The binder covers a mixed surface on a rhodanese domain-containing protein from Mucoromycotina. Helices supply a patch of aliphatic and aromatic side chains, and acidic and basic residues lie among the other helices and loops of the site.

Target sequence: MSYAAPYIESDQLVTLVRDKTKVPGKDYVVIDVRDKDYYGGNIPGAINVPANQMLDRVNDLIEEYKAVPQVYFHCALSQQRGPKAARIYNEVRHLTGEKDVQKVMVLRGGFEGWHARYHKEKDLIENHVPSVWGIFEEDDQEQDEENPYLAGIPKTE

The binder is a 65-residue minibinder with four helices.

Starting sequence: KLDIDKLNKFAVLILYRYYYYILYDPEFFKDNPHGKKAALDVFKRYGVTLKIYEELKKKVKELFQ

Folding the sequences together gives this model.
């Protein structure tokens, strides 16, 4: 049996975050599992549960958020820590025999993808620290003209 | 041109991961289109070399043990 949570794209989650009638922690919850790299900003209303604390905290998380219909996990990139945390949450939740249909998902791209897409919209990032991101946000004076890496990823072979 | 010692330590961490992925797992960028543009712009400015990657790797170990 697989407990892996499916990915959801940032433009799906952003509709909840923009919706002023939705309350984080009640209508949905975003669980950010960044640990030493939890810096530079976060998705509004997200809670931080460092990935290495997930096993110790998972039972309390399930109890606290059991009435919340949608749960989103992510880390910096959502390649390892986010998916693993969501899998742990799903596995432990299954063992409790809960019949409620709670949707547990992983935000594709993590916070770095979210920031890259939404950083110009101030209400979509809490606790923003521009000095983390400045090297990535410089305007391209050639705009979207030619980038030698766009057509393919450089090979090291 | 790229002065790693003057960067915010979390910027160094992000750069390290982007340089790792472009060199050793470029399939990552197919799944992260919005981070892809930010990374590609950096690669255009500074190039992609093992030297930059190794300097970033060393600095990350120094900063985040």
């Amino acid at each position: 049996m697989s407990y892996a949570a499916p990915y959801i794209e940032s433009d799906q989650l952003v509709t909840l975050v923009r919706d002023k009638t939705k309350v984080p922690g009640k209508d949905y919850v975003v669980i950010d599992v960044r640990d030493k790299d939890y810096y530079g900003g976060n998705i509004p209303g997200a809670i931080n549960v460092p990935a290495n604390q997930m096993l110790d905290r998972v039972n309390d998380l399930i109890e606290e958020y059991k009435a919340v219909p949608q749960v989103y996990f992510h880390c910096a990139l959502s390649q390892q820590r986010g998916p693993k945390a969501a899998r742990i949450y799903n596995e432990v939740r299954h063992l409790t025999g809960e019949k409620d249909v709670q949707k547990v998902m992983v935000l594709r791209g993590g916070f770095e993808g979210w920031h890259a897409r939404y950083h110009k919209e101030k209400d979509l990032i809490e606790n923003h620290v521009p000095s983390v991101w400045g090297i990535f946000e410089e305007d391209d004076q050639e705009q979207d003209e030619e980038n030698p890496y766009l057509a393919g990823i450089p090979k090291t072979e | 041109k790229l002065d790693i010692d003057k960067l915010n330590k979390f910027a160094v961490l992000i750069l390290y991961r982007y340089y790792y992925y472009i060199l050793y797992d470029p399939e990552f960028f197919k799944d992260n289109p919005h981070g892809k543009k930010a990374a590609l712009d950096v690669f255009k400015r500074y190039g992609v070399t093992l030297k930059i990657y190794e300097e970033l790797k060393k600095k990350v170990k120094e900063l985040f043990q």

All structures and binding effects described here are inferred by computation, not observed in experiments. Each round compares a variant with the parent, the best design up to that point. Edits always refer to the binder, and target residues are marked as such.

## Round 1: H34Y, G35I and R45K

All three edits fall in helix 3. H34 lies against target R117 and hydrogen-bonds to it, while G35 grazes target A116. R45 forms a salt bridge with target E138 and a hydrogen bond to the backbone of target I135. Predicted affinity is greatly improved, and the variant becomes the parent.

Y34 rests on target A116 and R117, I35 covers target E112 and G113, and K45 has no steady partner. The binder shifts, so that its D31 pairs with target R108 and its N8 moves its hydrogen bond from target S131 to the V132 backbone. Replacing glycine plausibly fills a gap and steadies the helix, but the three contributions cannot be separated.

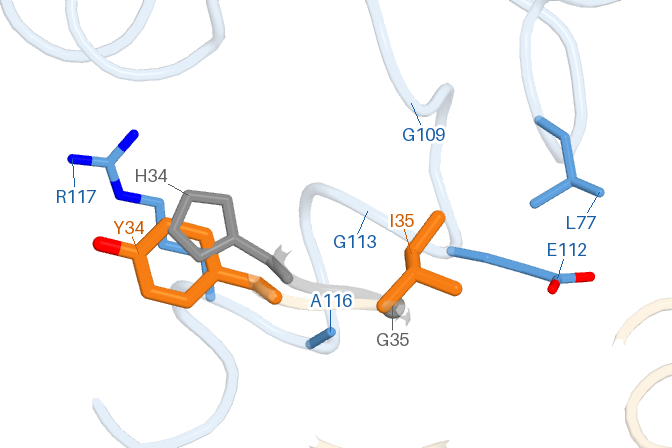
G35I and H34Y near target E112, G113, A116 and R117, with old side chains in gray, new ones in orange and target residues in blue. The close-ups each come from a single predicted structure, whose polar contacts are dashed; the description keeps to bonds found in a majority of the models.

## Round 2: N8M

N8, in the loop before helix 1, hydrogen-bonds to the backbone of target V132. For this binder, N8M is predicted to hinder binding severely, and the parent stays. The variant cannot be placed reliably on the target. Methionine lacks the amide of asparagine, so the loss of a small polar anchor is a likely cause.

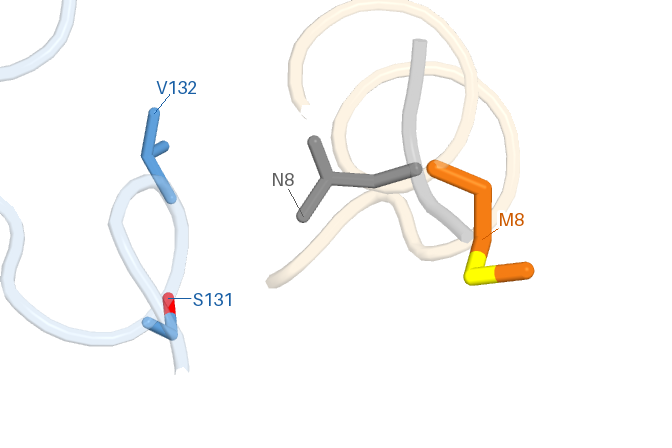
N8M overlaid on the parent's pose, beside target S131 and V132.

## Round 3: I35H and F64Y

I35 sits against target E112 and G113, while F64, in helix 4, meets target K36 through packing and a backbone hydrogen bond. The pair is a heavy loser for predicted binding and is discarded. No dependable bound model emerges. Histidine may fit poorly so close to the target helix, although F64Y could also be responsible.

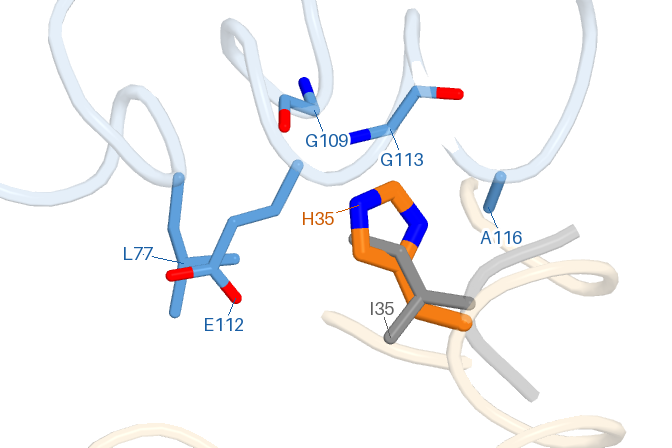
I35H overlaid on the parent's pose, near target G109, E112 and G113.

## Round 4: F28T and Y34E

F28, in helix 2, contacts target L77 and Q79, and Y34 contacts target A116 and R117. Predicted affinity is essentially unaltered, so the parent is retained. In a shifted pose, T28 touches only target Q79, and E34 forms a salt bridge with target R117. The new charge pair may offset the lost aromatic packing.

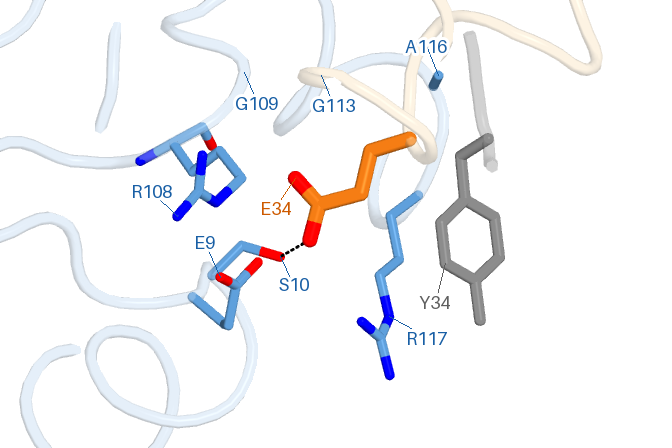
Y34E with target G113, A116 and R117.

## Round 5: R17L and V42M

R17, in helix 1, forms salt bridges with target D37 and E112 and leans on target L77, close to the similarly charged target R81. V42, in helix 3, brushes target F136. Together the edits are expected to hinder binding greatly, and neither is kept. The bound arrangement becomes uncertain. Leucine cannot pair with either acid, which probably outweighs any relief of repulsion, but its effect is not isolated.

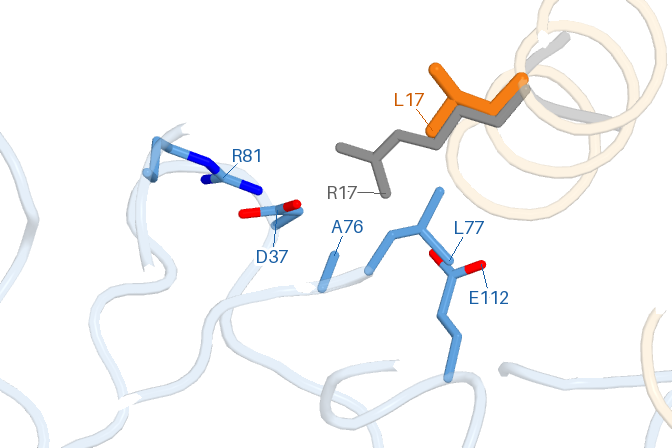
R17L overlaid on the parent's pose, among target D37, L77, R81 and E112.

## Round 6: Y21S, K37Y and L40M

Y21, in helix 1, lies over target L77 and Q79. In helix 3, K37 has no steady target contact, and L40 touches target N147 and L150. This combination loses badly in predicted binding and is set aside. Modelling yields no trustworthy complex. Serine would give up most of the tyrosine's packing surface, though any of the edits could contribute.

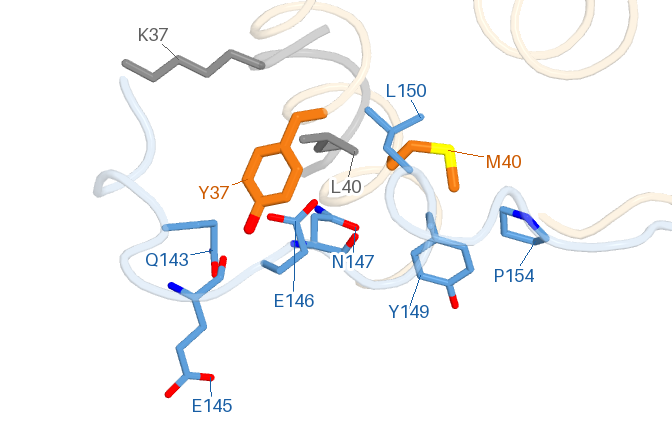
K37Y and L40M overlaid on the parent's pose, near target N147, Y149 and L150.

## Round 7: N8W and K36M

N8 hydrogen-bonds to the backbone of target V132, and the binder's K36, in helix 3, only skims target L150. Predicted affinity is severely compromised, and the parent stands. The variant has no well-defined position on the target. The resemblance to N8M points toward the bulky residue at position 8, without excluding a cost from K36M.

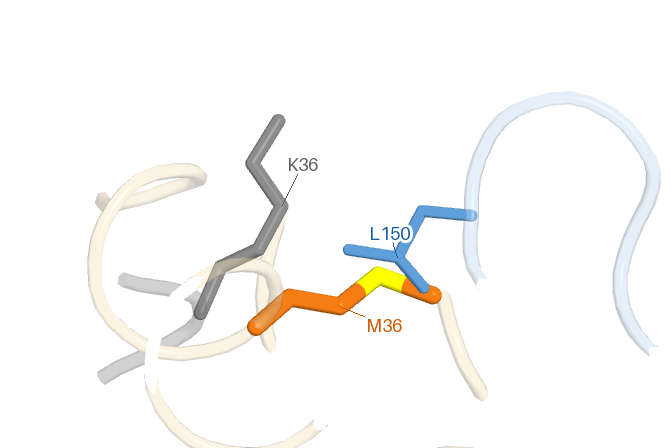
K36M overlaid on the parent's pose, beside target L150.

## Round 8: F10M and F28H

F10, in helix 1, packs against target Y39 and V132 and makes a backbone hydrogen bond to the former. F28 rests on target L77 and Q79. The edits strongly hinder modelled binding and are dropped.

M10 touches target D37, Y39 and V132 without the hydrogen bond, and H28 keeps only target Q79. Binder R17 loses its salt bridge to target D37. Because T28 also gives up target L77 in a neutral variant, suspicion leans toward the lost ring at position 10.

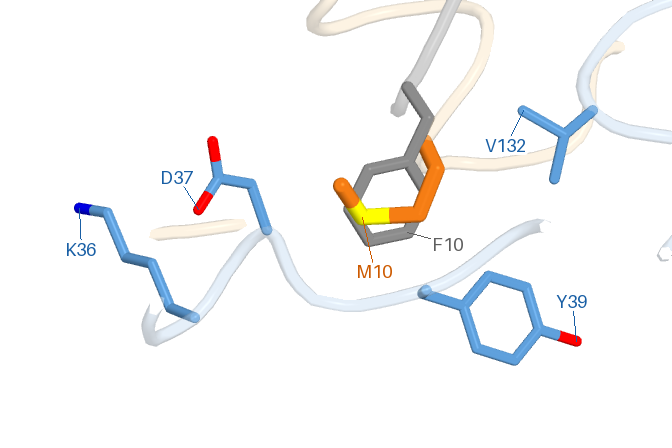
F10M with target D37, Y39 and V132.

## Round 9: Y18I

Y18, in helix 1, lies against target F136. Y18I is a loser for predicted binding by a wide margin and is not carried forward. No reliable pose is obtained. A branched aliphatic side chain probably cannot reproduce the reach, flat face or polar tip of tyrosine.

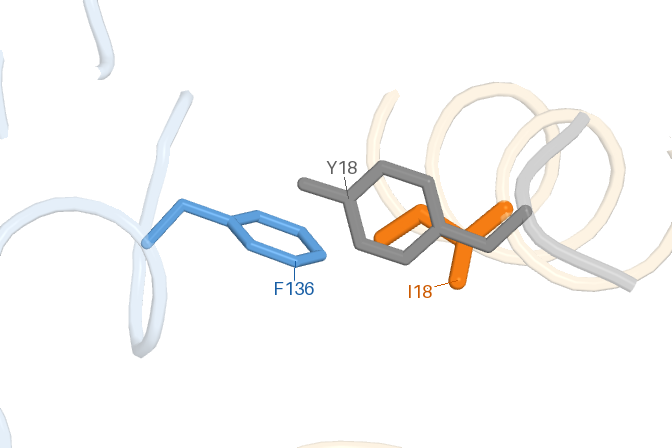
Y18I overlaid on the parent's pose, beside target F136.

## Round 10: A11Q and D31R

A11, in helix 1, makes marginal contact with target F136, and D31, in helix 2, forms a salt bridge with target R108. Computed affinity is much improved, and both edits enter the parent.

Q11 hydrogen-bonds to the backbone of target S131 and packs against target V132. Binder I14, I35 and V42 gain contacts with target E112, G109 and F136, respectively. R31 puts a positive charge near target R108, which looks unfavorable. The contacts therefore suggest Q11 as the source of the gain, although it is never tested alone.

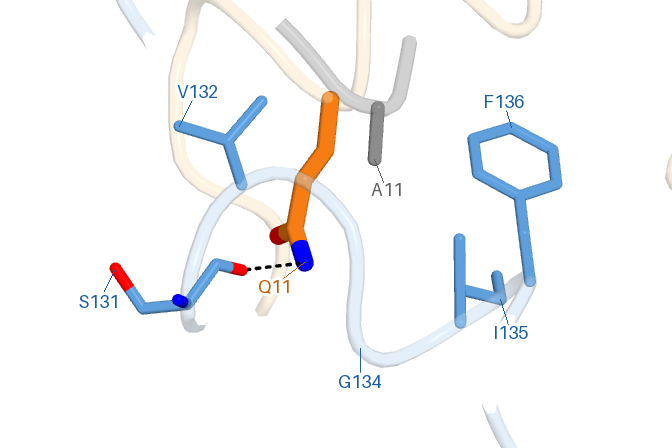
A11Q with target S131, V132 and F136.

## Round 11: F10L, R31H and F64D

F10 contacts target D37, Y39 and V132, R31 sits near target R108, and F64 rests on target K36. For this binder, the set is predicted to hinder binding, so the parent is unchanged.

The pose shifts, with L10 against target Y39, V132 and W133, H31 against target R108, and D64 without a steady partner. Binder R17 again loses its salt bridge to target D37. The removal of either phenylalanine ring could explain the decline.

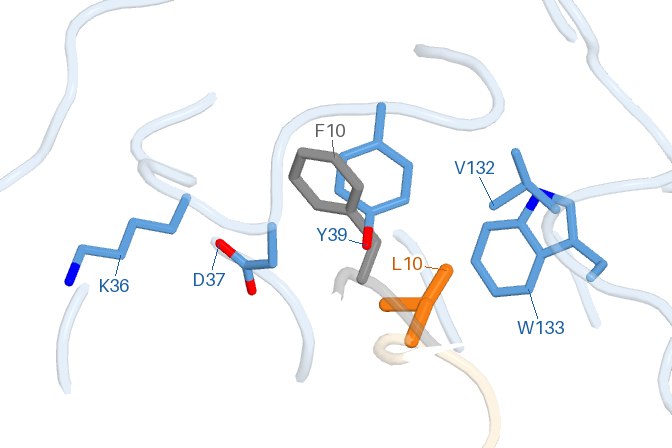
F10L with target D37, Y39, V132 and W133.

## Round 12: N8L and Y34V

In this parent, N8 only grazes target S131 and V132, while Y34 covers target A116 and R117 and hydrogen-bonds to the arginine. The pair loses ground in predicted binding and is not adopted. L8 touches target S131, and V34 keeps both packing partners but no hydrogen bond. Added contacts elsewhere, including binder L15 with target I135, apparently fail to make up for the lost polar groups.

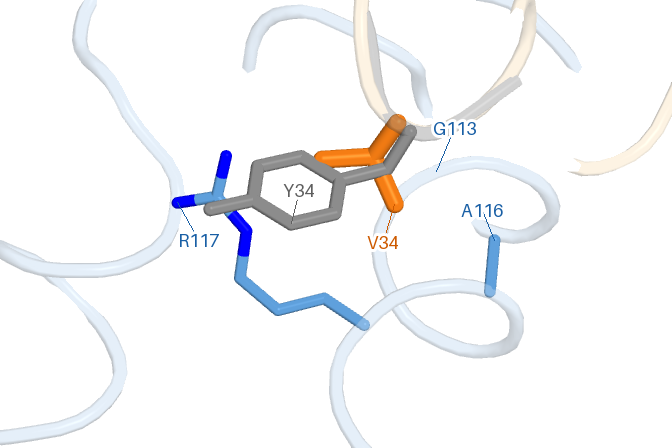
Y34V near target A116 and R117, with the parent overlaid on the new pose.

## Round 13: Y34W

Y34, with its packing on target A116 and R117 and its hydrogen bond to the latter, is now edited alone. Predicted affinity is compromised, and tyrosine stays. W34 touches the same residues without the hydrogen bond. Taken with the glutamate and valine variants, this suggests that a polar link to target R117 matters more than bulk.

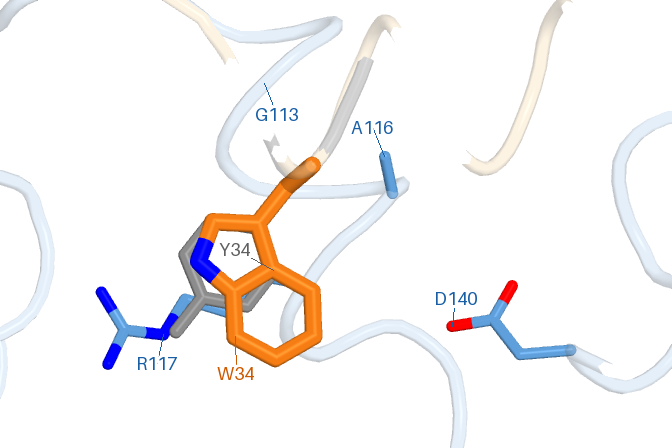
Y34W near target A116 and R117, with the parent overlaid on the new pose.

## Round 14: D41R

D41, in helix 3, makes no lasting contact with the target. D41R is predicted to help binding and joins the parent. R41 hydrogen-bonds to the backbone of target F136, lies along target E137 and forms a salt bridge with target E142. A long, positive side chain likely suits this acidic stretch better than a short, negative one.

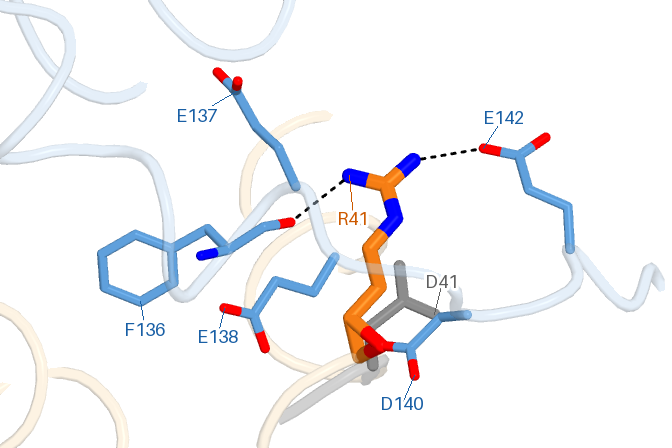
D41R near target F136, E137 and E142, with the previous binder overlaid on the new pose.

## Round 15: N8I

N8 remains in light contact with target S131 and V132. N8I comes out a loser for modelled binding, and asparagine is retained. I8 packs against target V132, but the pose shifts and binder F10 and L13 lose contact with target D37. Every variant with a hydrophobic residue here fares worse, suggesting that asparagine helps seat helix 1 even when its own contacts are light.

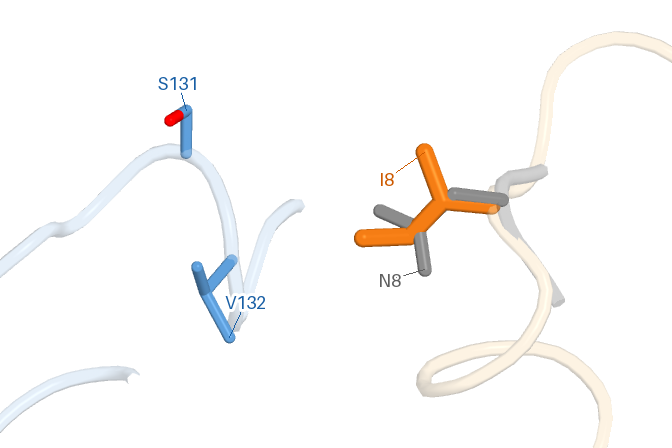
N8I beside target S131 and V132, with the parent overlaid on the new pose.

## Round 16: F10Y and R31Y

F10 lies against target D37, Y39 and V132, and R31 is close to the like charge of target R108. Predicted affinity is about the same, and the parent is kept. Y10 preserves those contacts, and Y31 packs against target R108. Position 10 seems to accept a similar ring, and removing the apparent repulsion at position 31 brings no evident gain in this pairing.

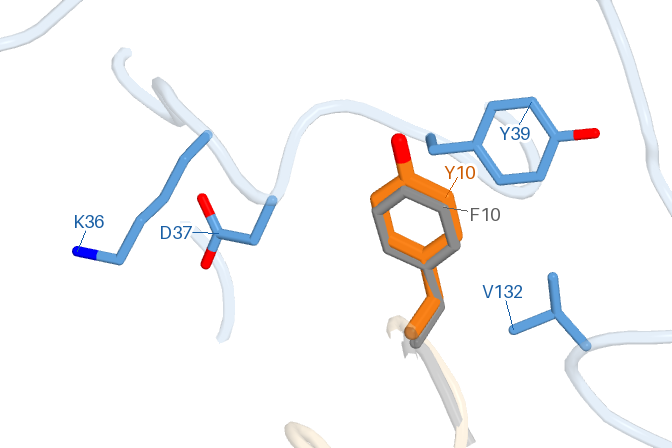
F10Y with target D37, Y39 and V132.

## Round 17: Y18H and Y24T

In helix 1, Y18 rests on target F136 and, in this parent, hydrogen-bonds to target E112. Y24 has no steady target partner. The edits are computed to be roughly binding-neutral and are not carried forward. H18 keeps both interactions, and T24 likewise lacks a steady partner. Unlike isoleucine, histidine offers a flat, polar ring, which probably lets it stand in for tyrosine.

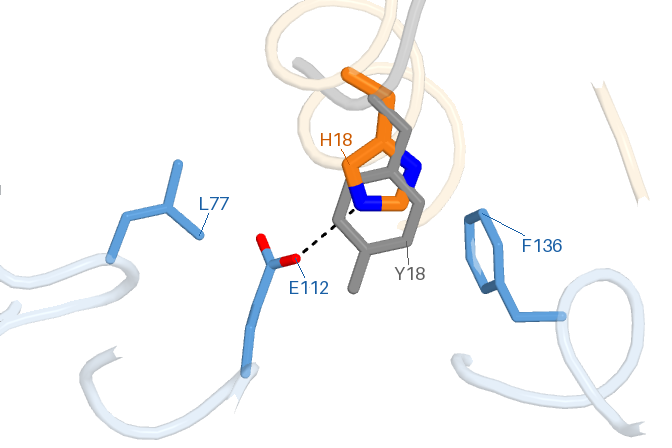
Y18H with target L77, E112 and F136.

## The best design and what the target favors

The highest-ranked design is the round 14 variant, which carries A11Q, D31R, H34Y, G35I, D41R and R45K. Its predicted binding is far better than that of the starting design, and its interface is modelled with confidence.

Final sequence: KLDIDKLNKFQVLILYRYYYYILYDPEFFKRNPYIKKAALRVFKKYGVTLKIYEELKKKVKELFQ

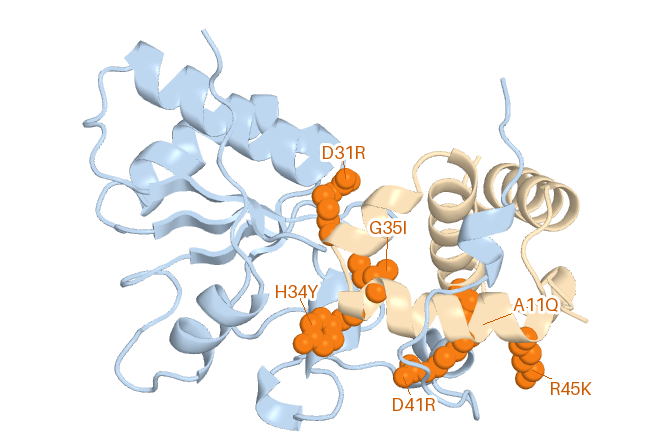
The final complex, with the target in pale blue, the binder in pale orange and side chains that differ from the start as orange spheres.

The predictions favor an interface carried mainly by binder helices 1 and 3. In helix 1, hydrophobic I14 and L15 cover the patch around target F136. Position 10 does best with phenylalanine or tyrosine, and position 18 with tyrosine or histidine. Q11 reaches the target backbone, R17 pairs with target D37, and Y21 covers target L77 and Q79, though support for these three, as for position 10, comes from combined edits.

In helix 3, the favored designs have a polar partner for target R117 at position 34, isoleucine against target G113 at position 35, and arginine facing the target's acidic stretch at position 41. The predictions argue against hydrophobic replacements for binder N8, aliphatic residues at positions 10, 17 and 18, and side chains at position 34 that only pack.